Biochemist: The target is a T2SS substrate NttA domain-containing protein from Pseudomonadota, possibly a single domain: MNVFNFGRMAGCLFLTVSIPAMANEVSREDWMNGMATALPAYFCKSDQYFRQCFNVTQIECEEMALSTTRICLAQNKNKLPAKLAMPDDGRQWGTVIGRCAGSAYGVSLHKKAVNSSKCNNADNWK

The starting binder is a nanobody: QVQLQESGGGLVQPGGSLRLSCAASGRISDAYAMSWFRQAPGKEREFVAVASTSVPLAFYADSVQGRFTVSRDDAKNTVYLQMNSLKPEDTAVYYCAIDDFGGFGPPIRYWGQGTQVTVSA

This is the structural model for those sequences.
């Protein structure tokens, strides 16, 4: 499910309370603003890799995740459609931005990475 | 899988320069980070540099900051380490590493075989 599915779309309503077909529409600007909030919150949940496997406080995690998310959004702004068809466009572009932001987070905080069996085993993380 | 081969090492005088290359035999378009490490005789392998492939971010060990630069040539599938103002303390076997996407968890890292750099008068 996409994190930013509150677009306005003629003819389609979503998971709402009464699910129109899946085609909600969200402007690029609104989607980018929503993503800048949602990705740091997701990355820095207490059970997430980016929170547990770097020697950071909650605030440090959120600040870095926001910084990398904003860089990645800016780099992709001209590739994003002017209006995103939710949920499919949100899922697709959320993956693009999430991969970019996560890798930049890891590179930026490489000196703080936790080297443990839990943190080094990909099976422990989603 | 990605196989990495370093080259460009050798003997150089203090103050000289070398450019190390790291050729990848597999696709590196999905790589998230490119790193260089080094290991001097009798010492543990130590971090030298890391660069993101996604954004223009790079970080260097304090001992090499300002002297070493990581870059890449996507057409040649090759990562570089430009080493300037070399010092005897830079003598080591240099290893490249490429981190591939591992989801929202730890990356999958691939290592090269290493190339010797010797800085002596």
């Amino acid at each position: 499910m996409n994190v930013f599915n509150f677009g306005r779309m003629a003819g389609c309503l979503f998971l709402t309370v009464s699910i129109p077909a899946m085609a909600n529409e969200v402007s690029r600007e609104d989607w980018m603003n929503g993503m800048a909030t949602a990705l740091p919150a997701y990355f820095c949940k207490s059970d997430q890799y980016f929170r547990q496997c770097f020697n950071v406080t909650q605030i440090e995690c959120e600040e870095m995740a926001l910084s990398t998310t904003r860089i990645c959004l800016a780099q992709n702004k001209n590739k994003l459609p002017a209006k995103l068809a939710m949920p499919d466009d949100g899922r697709q572009w959320g993956t693009v931005i999430g991969r970019c932001a996560g890798s930049a987070y890891g590179v930026s905080l490489h000196k703080k990475a936790v080297n443990s069996s839990k943190c080094n085993n990909a099976d422990n993380w989603k | 899988q990605v196989q990495l081969q370093e080259s460009g090492g050798g003997l150089v005088q203090p103050g000289g320069s070398l450019r190390l290359s790291c050729a990848a035999s597999g696709r590196i378009s999905d790589a998230y980070a490119m790193s260089w490490f080094r290991q001097a005789p009798g010492k543990e392998r130590e971090f030298v540099a890391v660069a993101s492939t996604s954004v223009p971010l790079a970080f260097y060990a304090d001992s090499v900051q300002g002297r070493f630069t990581v870059s890449r040539d996507d057409a040649k599938n090759t990562v570089y380490l430009q080493m300037n103002s070399l010092k005897p303390e830079d003598t080591a076997v240099y290893y490249c590493a490429i981190d591939d996407f591992g989801g929202f968890g730890p990356p999958i890292r691939y290592w090269g075989q290493g190339t010797q750099v010797t800085v002596s008068a």

With each chain numbered sequentially, how does it sit?

Structural biologist: All structures and binding effects here are computed, not measured. The site is mostly helical. In CDR1, Tyr32 hydrogen-bonds to the target's Arg99 and touches Ser103. CDR2 spans the target's Ile71, Gln75, Val107 and His110. In CDR3, Phe104 and Pro106 rest against target aromatics, including Tyr42, Phe43, Tyr49 and Trp125.

Biochemist: What does lysine in place of Pro106 do?

Structural biologist: It is predicted to weaken binding. Lysine keeps proline's target neighbors, including Tyr49 and Trp125, and adds Cys119, while the binder's Tyr32 loses its contacts. A compact, rigid ring may suit this aromatic surface better than a flexible, charged chain.

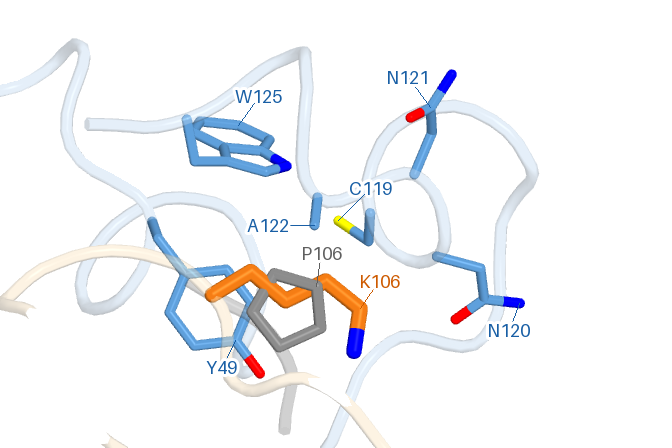
Lysine in place of Pro106 near Tyr49 and Trp125, with the old side chain gray, the new orange and target residues blue. In every panel, a dashed line is a polar contact in that particular model; the text follows the consensus of the predictions, so the two can differ.

Biochemist: And isoleucine in place of Ala33, in CDR1?

Structural biologist: The predicted effect is neutral. Alanine grazes the target's Val107, whereas isoleucine covers Ser103, Gly106 and Val107. Tyr32 again disengages, and the added contact brings no net gain.

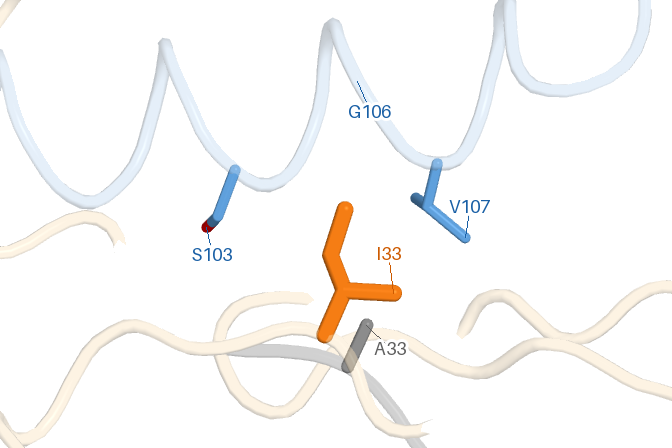
Isoleucine in place of Ala33, with the target's Ser103, Gly106 and Val107.

Biochemist: Leucine in place of Gly105, in CDR3?

Structural biologist: That candidate is predicted to bind more weakly. Glycine skims the target's Tyr49 and Trp125; leucine meets Tyr42, Phe43 and Phe50. The pairing looks favorable, but the loop may need glycine's backbone freedom.

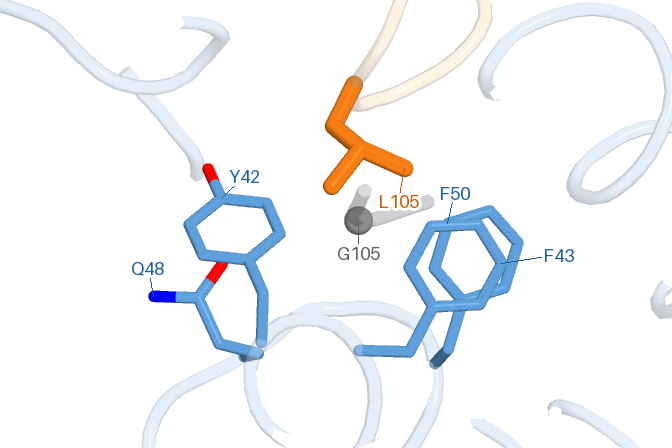
Leucine in place of Gly105 near the target's Tyr42, Phe43 and Phe50, with the old binder laid onto the new pose.

Biochemist: How about glutamate in place of Phe59, in CDR2?

Structural biologist: Predicted binding holds about steady. Phenylalanine touches the target's Val107, Ser108 and His110, and glutamate retains only His110, so the ring seems dispensable.

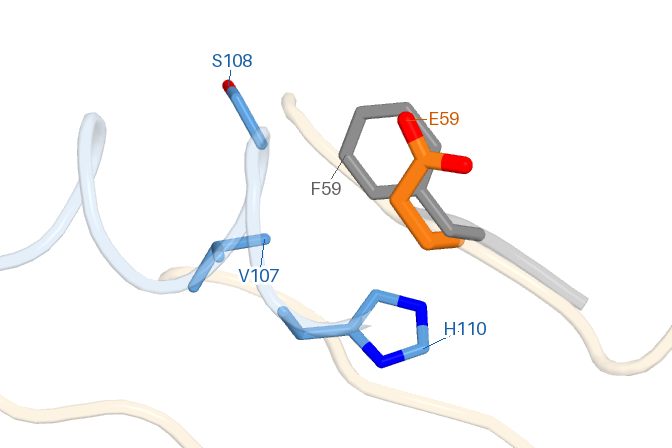
Glutamate in place of Phe59, with the target's Val107, Ser108 and His110.

Biochemist: Tryptophan in place of Pro106?

Structural biologist: It is predicted to destabilize the complex severely. No reliable pose emerges, so the new contacts are unknown. Tryptophan may be too bulky for proline's spot beside the target's Tyr49 and Trp125.

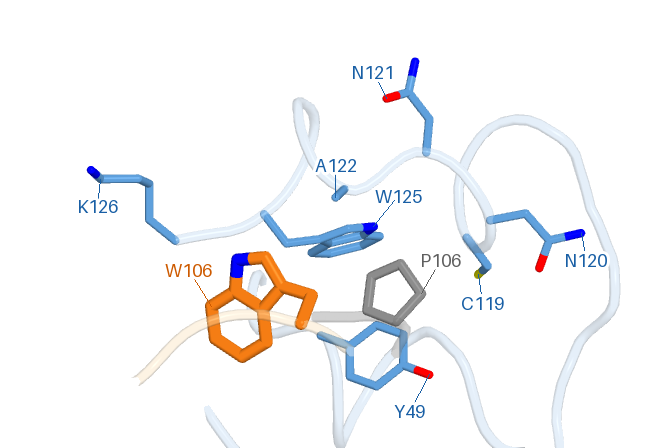
Tryptophan in place of Pro106, laid onto the earlier pose near the target's Tyr49 and Trp125.

Biochemist: What about aspartate in place of Leu57, in CDR2?

Structural biologist: It scores level with the running best, still the starting design. Leucine only brushes the target's Ala104 and Ser108, and aspartate makes no lasting contact, suggesting a tolerant edge position.

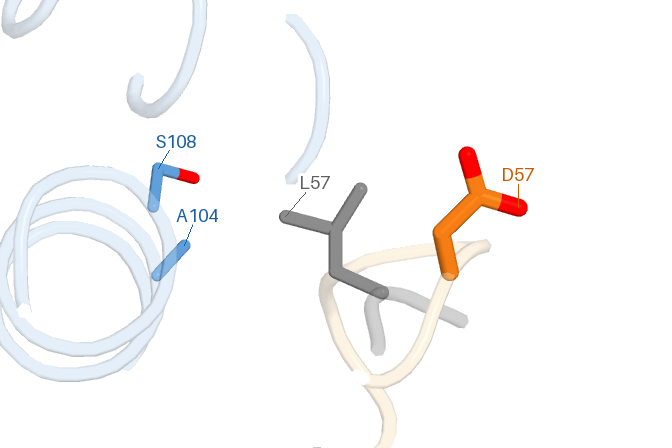
Aspartate in place of Leu57, with the target's Ala104 and Ser108.

Biochemist: Proline in place of Ser52, also in CDR2?

Structural biologist: The predicted effect is negative. Both residues lie against the target's Val107, so that contact doesn't explain it. Proline may strain the loop, and it cannot donate a hydrogen bond.

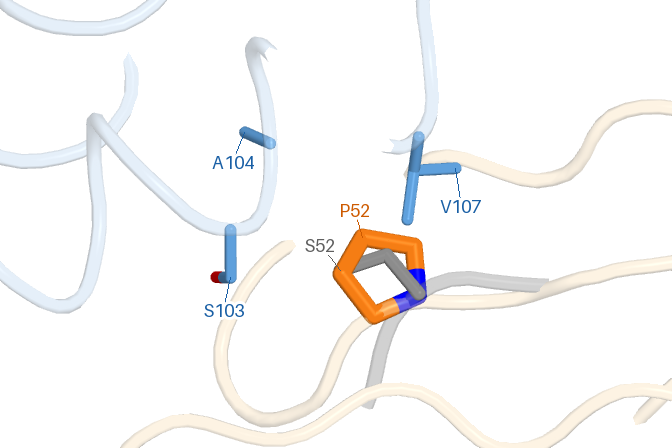
Proline in place of Ser52, with the target's Ser103, Ala104 and Val107.

Biochemist: And asparagine in place of Ser52?

Structural biologist: Little change in binding is predicted. Asparagine trades serine's contact with the target's Val107 for hydrogen bonding to Ser103, apparently an even exchange.

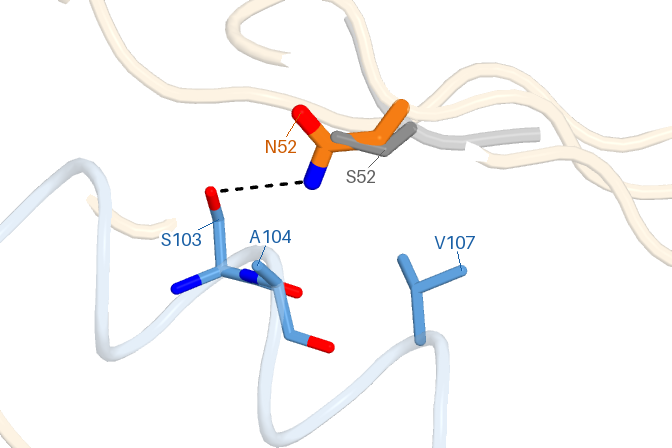
Asparagine in place of Ser52, with the target's Ser103, Ala104 and Val107.

Biochemist: Arginine in place of Gly102, in CDR3?

Structural biologist: This is predicted to strengthen binding, and becomes the running best. Glycine has no stable contact, whereas arginine's backbone hydrogen-bonds to the target's Arg99. Glycine makes that bond in some neutral candidates, though, so the gain is unexplained. Tyr32 disengages here too, suggesting its original contacts are expendable.

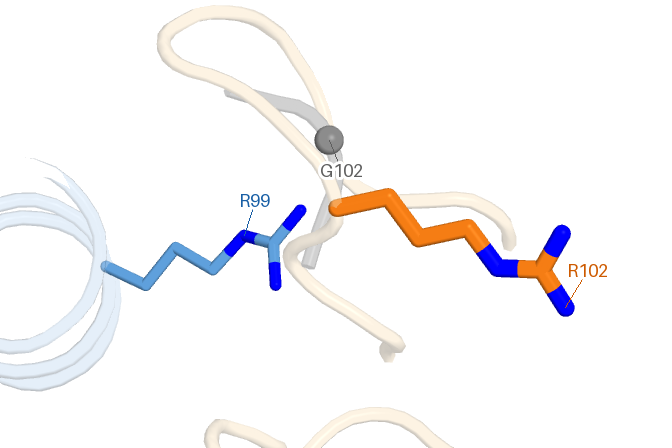
Arginine in place of Gly102 near the target's Arg99, with the old binder laid onto the new pose.

Biochemist: What about isoleucine in place of Ala33 together with isoleucine in place of Val50, in CDR2?

Structural biologist: The pair is predicted to bind more tightly and is carried forward. Ile33 again covers the target's Ser103, Gly106 and Val107, while Ile50 keeps valine's contacts with Val107 and His110. The binder's Ser52 gains a hydrogen bond to Ser103. Larger nonpolar side chains may fit this helix more snugly, but Ile33 was neutral earlier and Ile50 never appears alone, so neither gets sole credit.

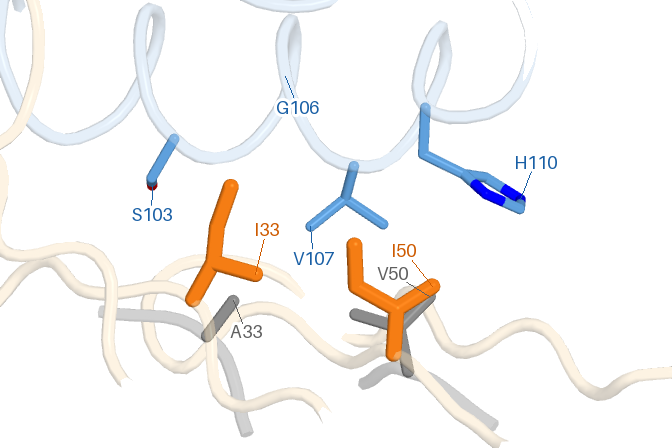
Isoleucines in place of Ala33 and Val50, with the target's Ser103, Gly106, Val107 and His110.

Biochemist: Glutamine in place of Phe104, in CDR3?

Structural biologist: It scores about even with the running best, which stands. Phenylalanine now touches the target's Leu39, Tyr42, Gly94 and Gly98. Glutamine keeps Leu39 and Gly98 and hydrogen-bonds to Gly94's backbone, perhaps offsetting the lost aromatic contact.

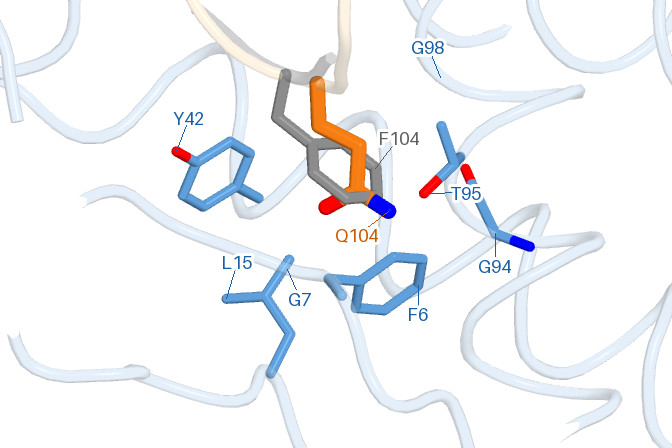
Glutamine in place of Phe104, with the target's Tyr42, Gly94 and Gly98.

Biochemist: Glutamine in place of Ile50 plus leucine in place of Ser54, both in CDR2?

Structural biologist: Together they are predicted to weaken binding sharply. Gln50 hydrogen-bonds to the target's His110 but abandons Val107. Leu54 keeps the contacts with Gln75 and Cys100, but lacks serine's hydroxyl for bonding to Ser103, and the binder's Ser52 loses its bond there too. Either edit could be responsible.

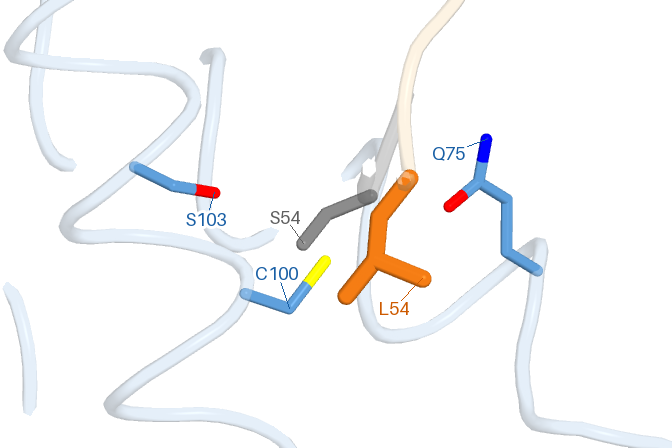
Leucine in place of Ser54, with the target's Gln75, Cys100 and Ser103.

Biochemist: Glycine in place of Ser54, with glycine in place of Arg102?

Structural biologist: This candidate scores below the running best. Gly54 gives up serine's hydrogen bonds to the target's Gln75 and Ser103. Gly102 makes a backbone bond to Arg99, which Arg102 now only grazes. Weaker CDR2 anchoring is plausible, but undoing the earlier arginine edit may also matter.

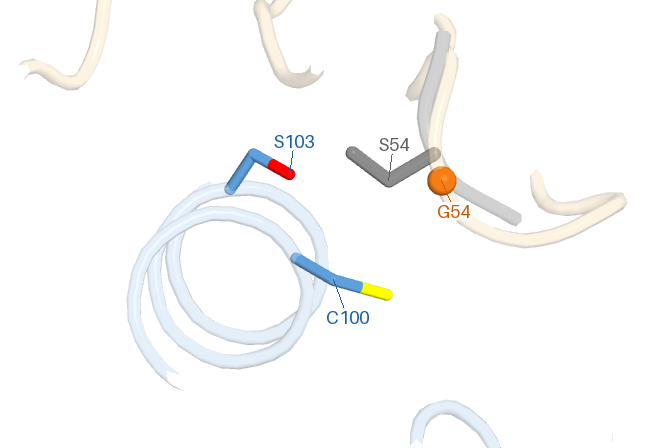
Glycine in place of Ser54, with the target's Cys100 and Ser103.

Biochemist: Aspartate in place of Ser29, in CDR1?

Structural biologist: It is predicted to destabilize the complex. Serine hardly reaches the target's Arg99, while aspartate forms a salt bridge with it, as does the binder's Asp100. However, the binder's Asp30 loses its own bridge, and Ser52 loses Ser103 and Val107. The rearrangement may cost more than it returns.

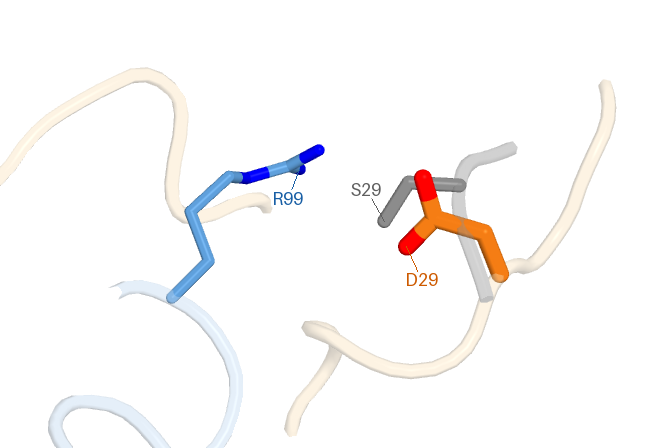
Aspartate in place of Ser29 near the target's Arg99, with the old binder laid onto the new pose.

Biochemist: And aspartate in place of Arg102?

Structural biologist: The predicted effect is negative. Arginine skims the target's Thr95 and Arg99; aspartate forms a salt bridge with Arg99, but the binder's Ser52 loses its bond to Ser103. Pairing opposite charges seems insufficient here.

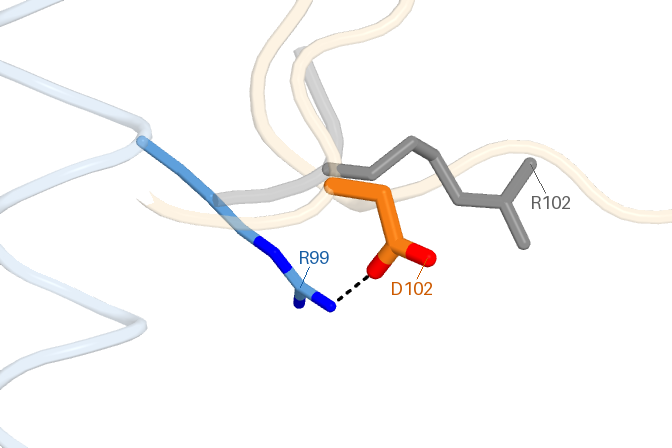
Aspartate in place of Arg102, with the target's Arg99.

Biochemist: Aspartate in place of Ser29 combined with asparagine in place of Ser52?

Structural biologist: That is predicted to bind far more weakly. Asp29 again bridges to the target's Arg99. Asn52 still bonds to Ser103 but leaves Val107, and the binder's Ser54 loses its Ser103 bond. Asp29 alone costs less, so asparagine, although tolerated in the starting design, seems to compound the loss.

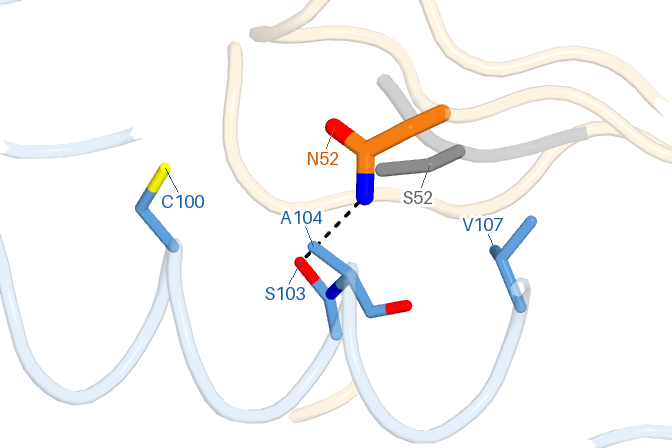
Asparagine in place of Ser52, with the target's Cys100, Ser103 and Val107.

Biochemist: Arginine in place of Ile108, in CDR3?

Structural biologist: It is predicted to stabilize the complex and is kept. Isoleucine scarcely touches the target's Ala122, whereas arginine reaches Asp123 and forms a salt bridge. That probably helps because it adds an interaction without displacing others.

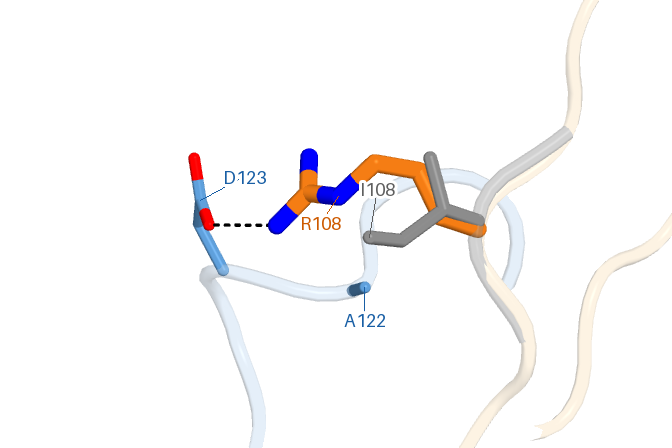
Arginine in place of Ile108, with the target's Ala122 and Asp123.

Biochemist: Which design is best overall?

Structural biologist: The one carrying Ile33, Ile50, Arg102 and Arg108. It scores far above the start, with a confidently predicted interface: QVQLQESGGGLVQPGGSLRLSCAASGRISDAYIMSWFRQAPGKEREFVAIASTSVPLAFYADSVQGRFTVSRDDAKNTVYLQMNSLKPEDTAVYYCAIDDFRGFGPPRRYWGQGTQVTVSA

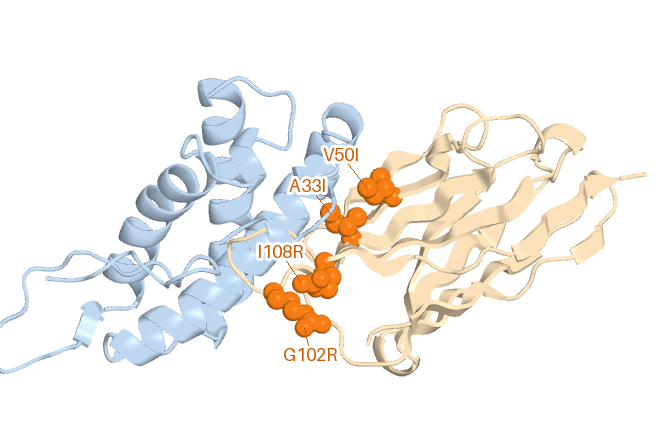
The final complex, target pale blue and binder pale orange, with side chains that differ from the start as orange spheres.

Biochemist: So what does this target want from a binder?

Structural biologist: The predictions favor branched nonpolar side chains at binder positions 33 and 50, around the target's Val107, and serines at 52 and 54, hydrogen-bonding to Ser103. In CDR3 they favor Gly105 and Pro106 beside the target's aromatics, arginine at 108 facing Asp123, and arginine at 102, for unclear reasons. Position 104 accepts phenylalanine or glutamine, and 57 and 59 tolerate acids in the starting design.

They disfavor long or bulky residues at 105 and 106, proline at 52, and paired edits that remove Ser54. The target's Arg99 already pairs with the binder's Asp30, and further acids at 29 or 102 are predicted to weaken binding despite forming salt bridges.